# Tuning a minibinder against a Porphyromonas gingivalis OmpA family protein

The target is an OmpA family protein, or possibly one domain of it, from Porphyromonas gingivalis JCVI SC001. The site spans helices, loops and a strand near the end of the chain. A 94-residue minibinder meets it mainly through helices 1 and 2 and their connecting loop.

Target sequence: HHHHSSGVDLGTENLYFQSLQNIFYDFDKATLRPESMKSLDELIRILTDNPDIRIELGSHADRKGPDAYNLGLSDRRAKSVVDYLTSRGIAADRLTWKGYGKSVPKTVTAKIAERHDFLKEGDVLTEEFVAPLTEEQQSVCDQLNRRTEFRVIE

Starting binder: ELIFFPNPKIINFKNKKDLYRFLSAMFVIRSFLAILLSGDYEFDDDEFLEMEDNFDDALDFLEEKYGVKFPEGLDLSDPEDVKKLYEMMKSVMQ

The predicted pose of the binder on its target:
Amino acid sequence: HHHHSSGVDLGTENLYFQSLQNIFYDFDKATLRPESMKSLDELIRILTDNPDIRIELGSHADRKGPDAYNLGLSDRRAKSVVDYLTSRGIAADRLTWKGYGKSVPKTVTAKIAERHDFLKEGDVLTEEFVAPLTEEQQSVCDQLNRRTEFRVIE
Amino acid sequence: ELIFFPNPKIINFKNKKDLYRFLSAMFVIRSFLAILLSGDYEFDDDEFLEMEDNFDDALDFLEEKYGVKFPEGLDLSDPEDVKKLYEMMKSVMQ
Repeated sequence: HHHHSSGVDLGTENLYFQSLQNIFYDFDKATLRPESMKSLDELIRILTDNPDIRIELGSHADRKGPDAYNLGLSDRRAKSVVDYLTSRGIAADRLTWKGYGKSVPKTVTAKIAERHDFLKEGDVLTEEFVAPLTEEQQSVCDQLNRRTEFRVIE
Repeated sequence: ELIFFPNPKIINFKNKKDLYRFLSAMFVIRSFLAILLSGDYEFDDDEFLEMEDNFDDALDFLEEKYGVKFPEGLDLSDPEDVKKLYEMMKSVMQ
């Protein structure tokens, strides 16, 4: 079963699961790429222009490694975003973060499914789903799982 | 040819959740455009697909909910089109 697209779900009332665009990580790392910093700079502008809003960040890891290790990596990934924002003047009390490890795997969107014959819209990229795939297909799924998502909170 | 946006002061947000949805869409759109304008980036295909999906969803949201109209034939591979849209999006909320 399926039910909701992950990432940006603005057509339902599920505002809490918007992807933080372009926050991707190299395998086994929590360091921000330069392109992720460009995205965060835009977020900083919006937060500065709208001082009453707060955000919650959730970071996710791919399926590799033990669950405890993946939770730690996910926490460090979320922290890397928070540290970037606070170092540039965003008050820490406006930011909440949590690492999810691999506990919330990616659900495949329609456009991703159109570009990968082995995927269908609504597929959930759990460890069980990914394990029997080819190495190339596994790499696609692992990258999709390595993400940070955010939502605006009251 | 011209990008049409309603005047931001006439957008009537019923509540803070409507404002937050609008700001989230603006973030998604602006961050993608800023990355494209930087010219100094590398993405694998799936990273780009996710960004493109989110961008399209945010555009659809703004068009459907707030009547924002984007010009037909907007070409995101054309740096001038990207620059025009980015500057327009920056001015919507100030």

All structures and binding effects here are computed, and none has been checked by experiment. Each candidate makes one or two swaps in the working design, the best binder so far, and is compared with it.

## Candidate 1: S24L and E52Q

Together, S24L and E52Q leave computed binding about level. In helix 1, leucine packs against target F150 and V152, where serine only grazes V152. In helix 2, glutamine loses a faint contact with target K111. The added packing brings no net benefit, and neither swap is kept.

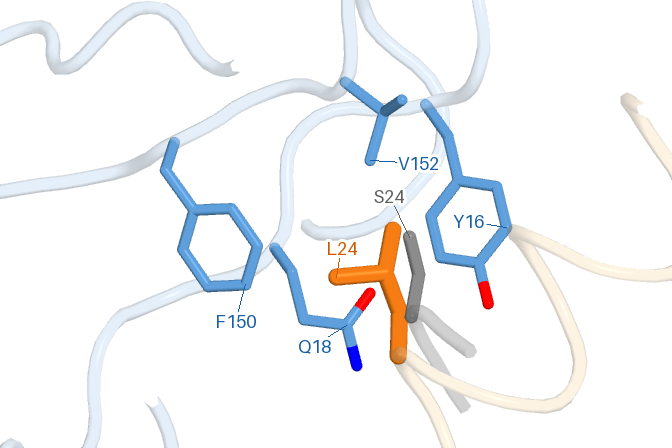
S24L near target F150 and V152, with the old side chain gray, the new one orange and target residues blue. Only one of the repeated predictions is pictured each time, with dashes for its possible hydrogen bonds; some don't hold up in repeat predictions, and the text doesn't count them.

## Candidate 2: D46L

With D46L, computed binding goes up. This helix 2 position gives up a hydrogen bond to target H116 and settles against V140, Q143 and L144, a largely nonpolar patch that probably suits leucine better than a charged group. Nearby, binder E50 trades its salt bridge with target K106 for packing on L144. D46L enters the working design.

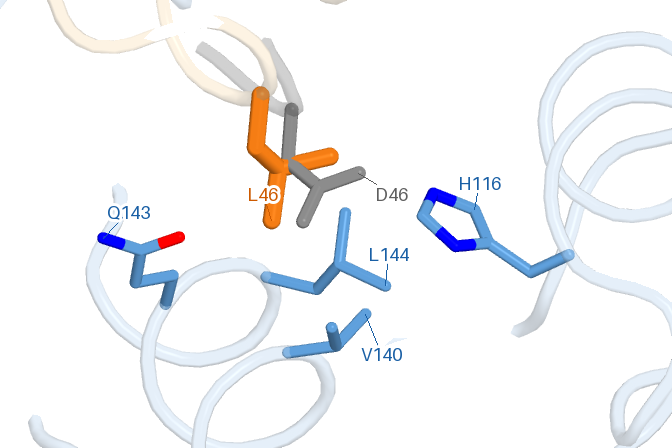
D46L among target H116, V140, Q143 and L144.

## Candidate 3: E42D and E64D

The pair E42D and E64D comes out behind in the prediction. The backbone of binder E42, in the loop, hydrogen-bonds to target R33. With aspartate that bond disappears, as does the packing of neighboring F43 on target F24 and E35. Position 64, in helix 2, has no lasting contact either way, so the loop is the likelier cause. Both swaps are dropped.

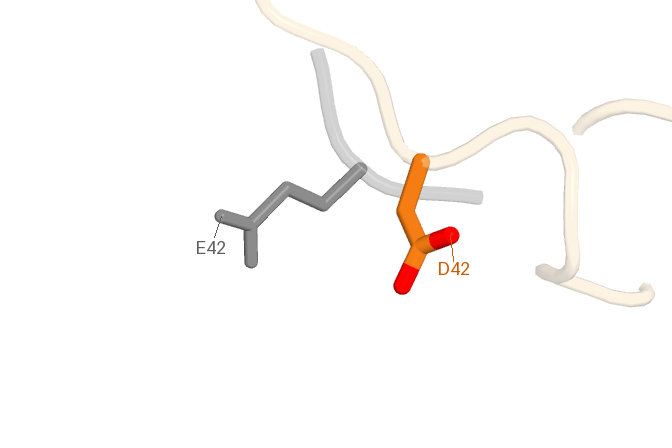
E42D, with the old binder overlaid on the new pose and no target residue close enough to draw.

## Candidate 4: E42N

E42N makes the modelled interaction weaker. Again the backbone bond to target R33 is lost, and the binder shifts, pulling its F43 off target F24. Aspartate and asparagine are both shorter than glutamate and may favor a different loop shape. E42 stays.

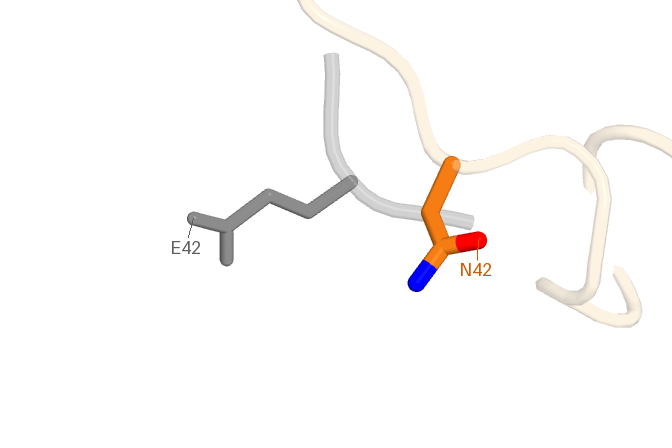
E42N, with the old binder overlaid on the new pose and no target residue within drawing range.

## Candidate 5: S31K

S31K sends computed binding sharply down, leaving no reliable placement for the binder. The helix 1 serine hydrogen-bonds to target N22 and sits against S39. A long, charged lysine probably cannot fit there, and serine is retained.

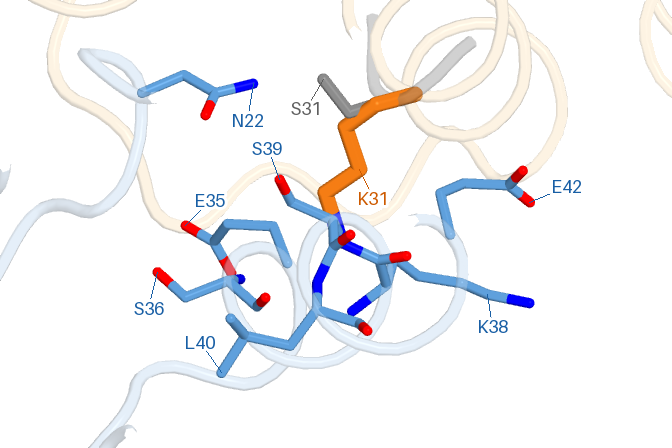
S31K overlaid on the earlier pose, near target N22, E35, S39 and E42.

## Candidate 6: F27P

F27P is computed to be highly unfavorable, and no convincing complex emerges. Phenylalanine reaches from helix 1 to target L43, I46 and F150, along with S19 and E42. Proline removes that hydrophobic anchor and lacks the backbone NH a helix needs; either could explain the result. F27 remains.

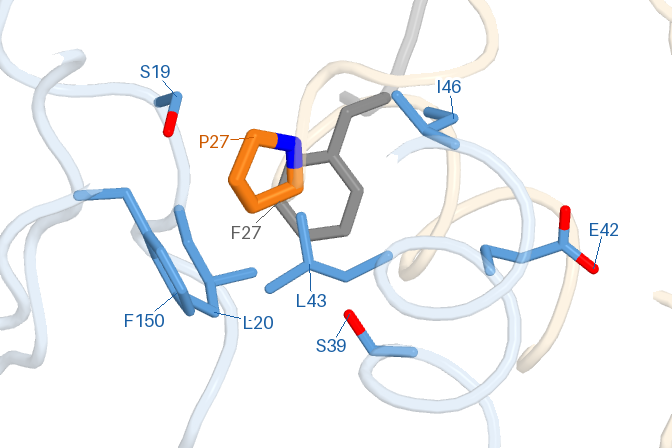
F27P overlaid on the earlier pose, facing target L43, I46 and F150.

## Candidate 7: L23F and E64M

With L23F and E64M, the modelled interaction gets much weaker. Leucine in helix 1 packs on target I46 and N50, whereas phenylalanine only brushes them and I53. Binder L46 and E50 also lose touch with target L144. Position 64 still has no stable contact, so a poorly fitting ring is the plausible, though unisolated, cause. The pair is discarded.

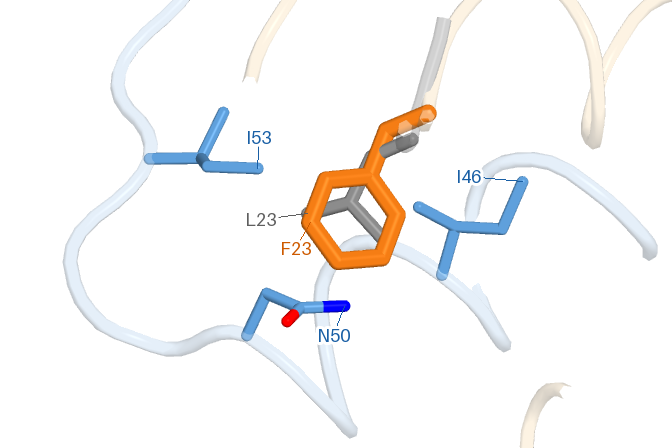
L23F beside target I46, N50 and I53.

## Candidate 8: S24E

S24E comes out ahead in the prediction. Where serine makes only glancing contacts, glutamate lies along target F150, R151 and V152, forming a salt bridge with R151 and a hydrogen bond to the V152 backbone. Binder K16 also gains a salt bridge with target E154. Leucine brought no gain in candidate 1, suggesting that this strand rewards polar bonding as well as reach. S24E is carried forward.

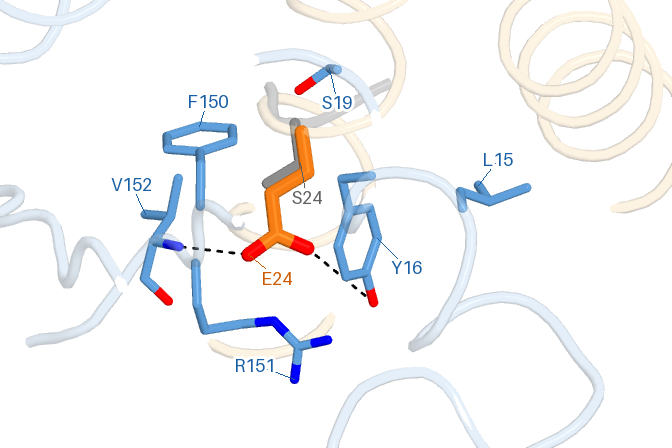
S24E alongside target F150, R151 and V152.

## Candidate 9: D53N

Computed binding barely moves with D53N. The neutral amide in helix 2 still packs on target K111 but loses the salt bridge to R115, which therefore seems to contribute little. The working design keeps D53.

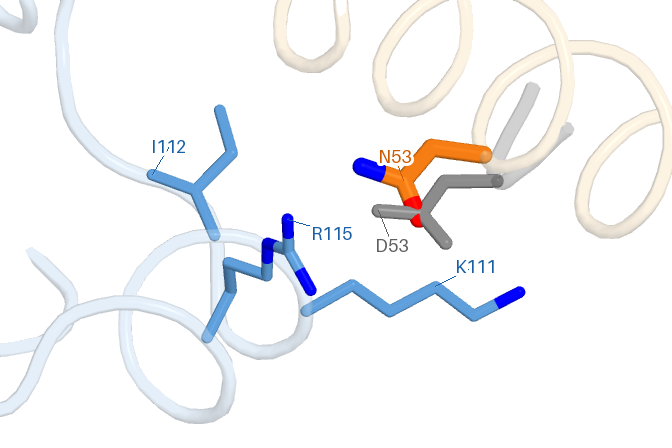
D53N near target K111, I112 and R115.

## Candidate 10: L46F

L46F leaves the modelled interaction essentially unchanged. The ring retains contact with target Q143 and L144 but not H116 or V140, and binder D44 loses its hydrogen bond to Q143. The patch appears to accept a larger hydrophobic group without rewarding it, so leucine stays.

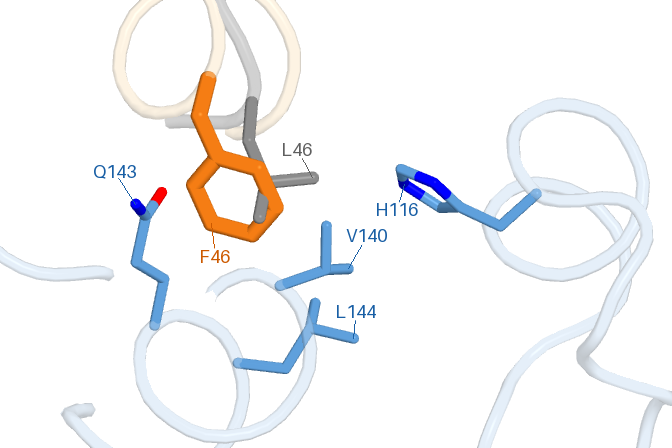
L46F with target H116, V140, Q143 and L144.

## Candidate 11: D53W

Under D53W, computed binding goes down steeply and the binder's position becomes uncertain. The contacts aspartate makes with target K111 and R115 can no longer be traced. Since asparagine is tolerated, tryptophan's bulk is a likelier problem than the missing charge. The swap is set aside.

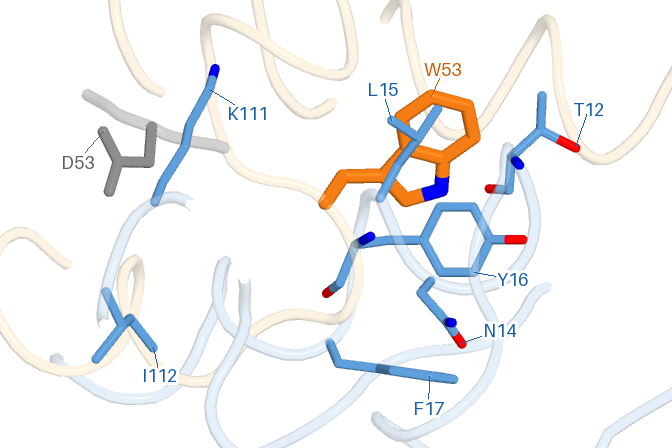
D53W overlaid on the earlier pose, near target L15, Y16, F17, K111 and I112.

## Candidate 12: K17E and F43L

Combining K17E and F43L makes the modelled interaction stronger. Position 17, in helix 1, loses its salt bridge with target E13. In the loop, leucine keeps phenylalanine's contact with target E35 and exchanges N22 for F24. Binder E47 and M51 also close onto target F24, while binder N54 gains a hydrogen bond to the target's S19 backbone. Better packing around that aromatic ring may explain the gain, but neither swap is tested alone. Both join the working design.

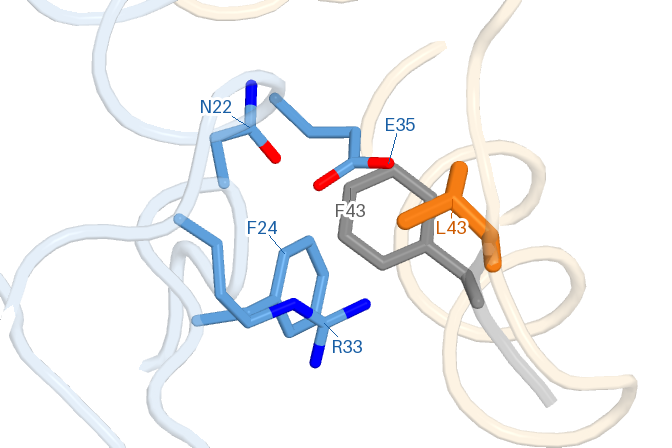
F43L among target N22, F24, R33 and E35.

## Candidate 13: Y20W and A25K

Y20W with A25K falls far behind in the prediction, yielding no dependable pose. Both lie in helix 1, where tyrosine packs on target I53, V152, I153 and E154 and alanine has no lasting contact. A larger ring could disrupt that fit, or lysine could crowd the helix; their effects cannot be separated. Neither is adopted.

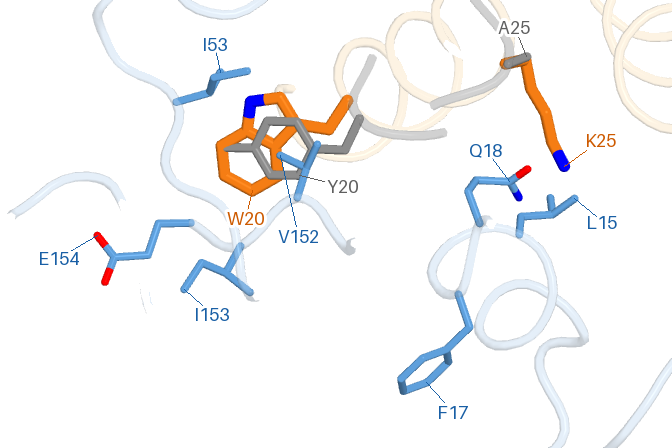
Y20W and A25K with target residues including F17, I53, V152, I153 and E154.

## Candidate 14: D53E

D53E is computed to be roughly neutral. Glutamate loses aspartate's packing on target K111, and binder N54 loses its bond to the target's S19 backbone. Neither contact appears essential, and D53 stays.

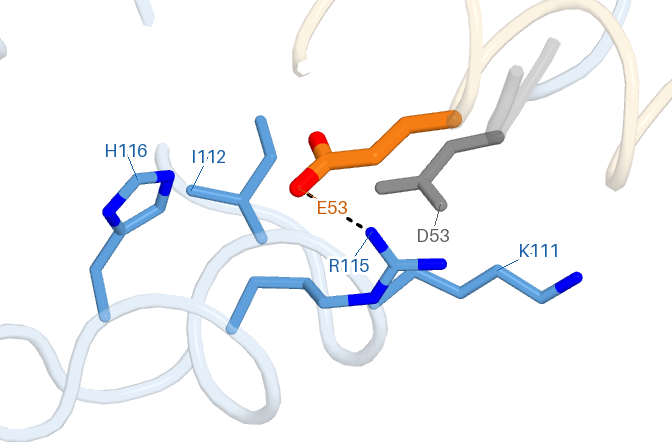
D53E near target K111, R115 and H116.

## Candidate 15: L49E

With L49E, computed binding holds about steady. This helix 2 position still packs on target R115 and now adds a salt bridge to it. The cost of stripping water from the charges may offset their attraction. Leucine is retained.

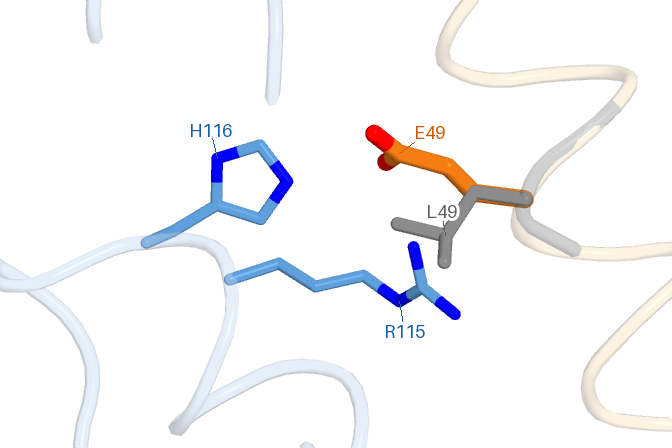
L49E beside target R115 and H116.

## Candidate 16: E24I and L46V

The combination of E24I and L46V is computed to be unfavorable. Isoleucine packs on target F17, L20 and V152 but forms neither the R151 salt bridge nor the V152 backbone bond, and binder R21 also loses its bond to that backbone. Valine touches the same target residues as leucine: V140, Q143 and L144. The lost polar bonds are the more visible cause, though the smaller valine may contribute. Both swaps are dropped.

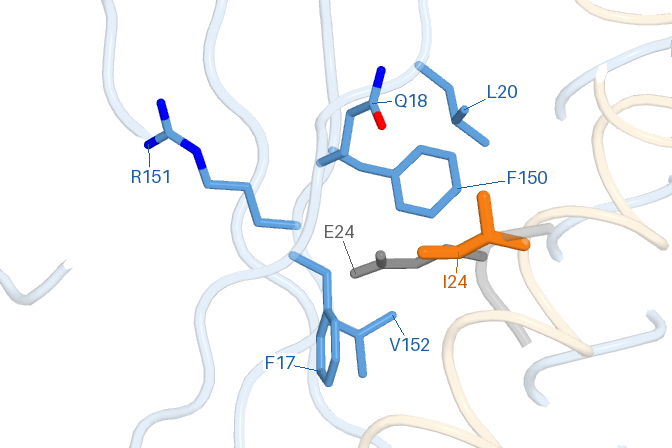
E24I near target F17, L20, R151 and V152.

## Candidate 17: E24Q

E24Q comes out about even in the prediction. Glutamine gives up the salt bridge with target R151 but hydrogen-bonds to the backbones of F150 and V152 and packs on F17 and L20. This suggests that bonding to the strand matters more than carrying a negative charge. E24 stays.

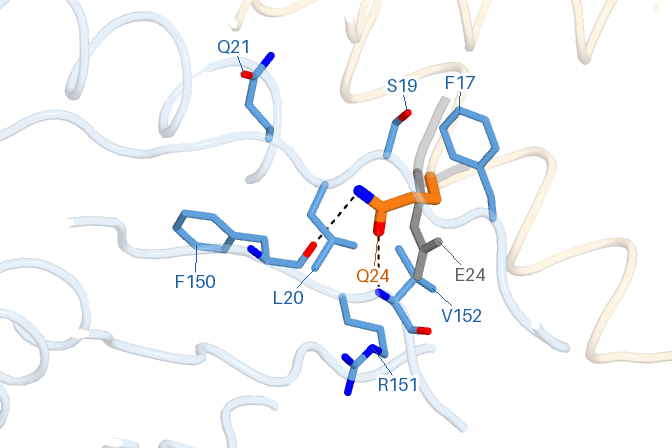
E24Q with target F17, L20, F150, R151 and V152.

## The resulting design

The best design is candidate 12, carrying K17E, S24E, F43L and D46L. Its computed binding is far stronger than that of the starting binder, and its interface is predicted with confidence.

Final binder: ELIFFPNPKIINFKNKEDLYRFLEAMFVIRSFLAILLSGDYELDDLEFLEMEDNFDDALDFLEEKYGVKFPEGLDLSDPEDVKKLYEMMKSVMQ

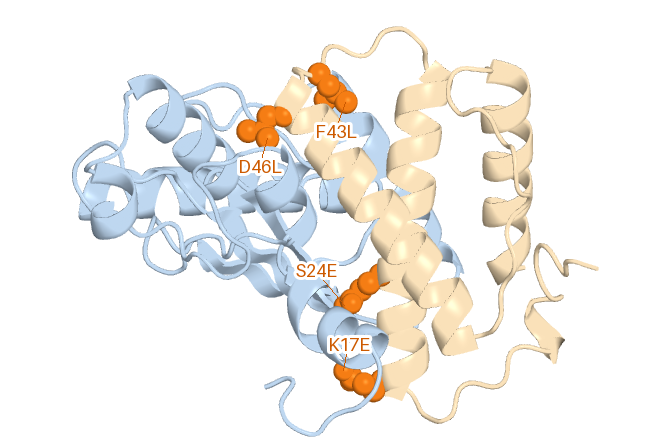
The final complex, with the target pale blue, the binder pale orange and side chains that differ from the start as orange spheres.

## What the target asks of a binder

The predictions favor a closely fitted helix 1. Binder F27 supplies an aromatic anchor against target L43 and F150, flanked by L23 on target I46 and a small, polar S31 at target N22. Binder Y20 covers the end of the target's strand, while position 24 does best with glutamate or glutamine, long polar side chains that can bond to the strand's backbone.

In the loop, the models prefer glutamate at binder position 42 and support leucine at 43 against target F24, although that leucine is tested only alongside K17E. In helix 2, position 46 favors leucine or phenylalanine against target Q143 and L144. Adding or removing salt bridges to target R115 makes little predicted difference.

The predictions argue against proline at binder position 27, lysine at 31, shorter polar residues at 42 and tryptophan at 53. Larger rings at 20 and 23 and isoleucine at 24 are also suspect, on the less direct evidence of paired swaps.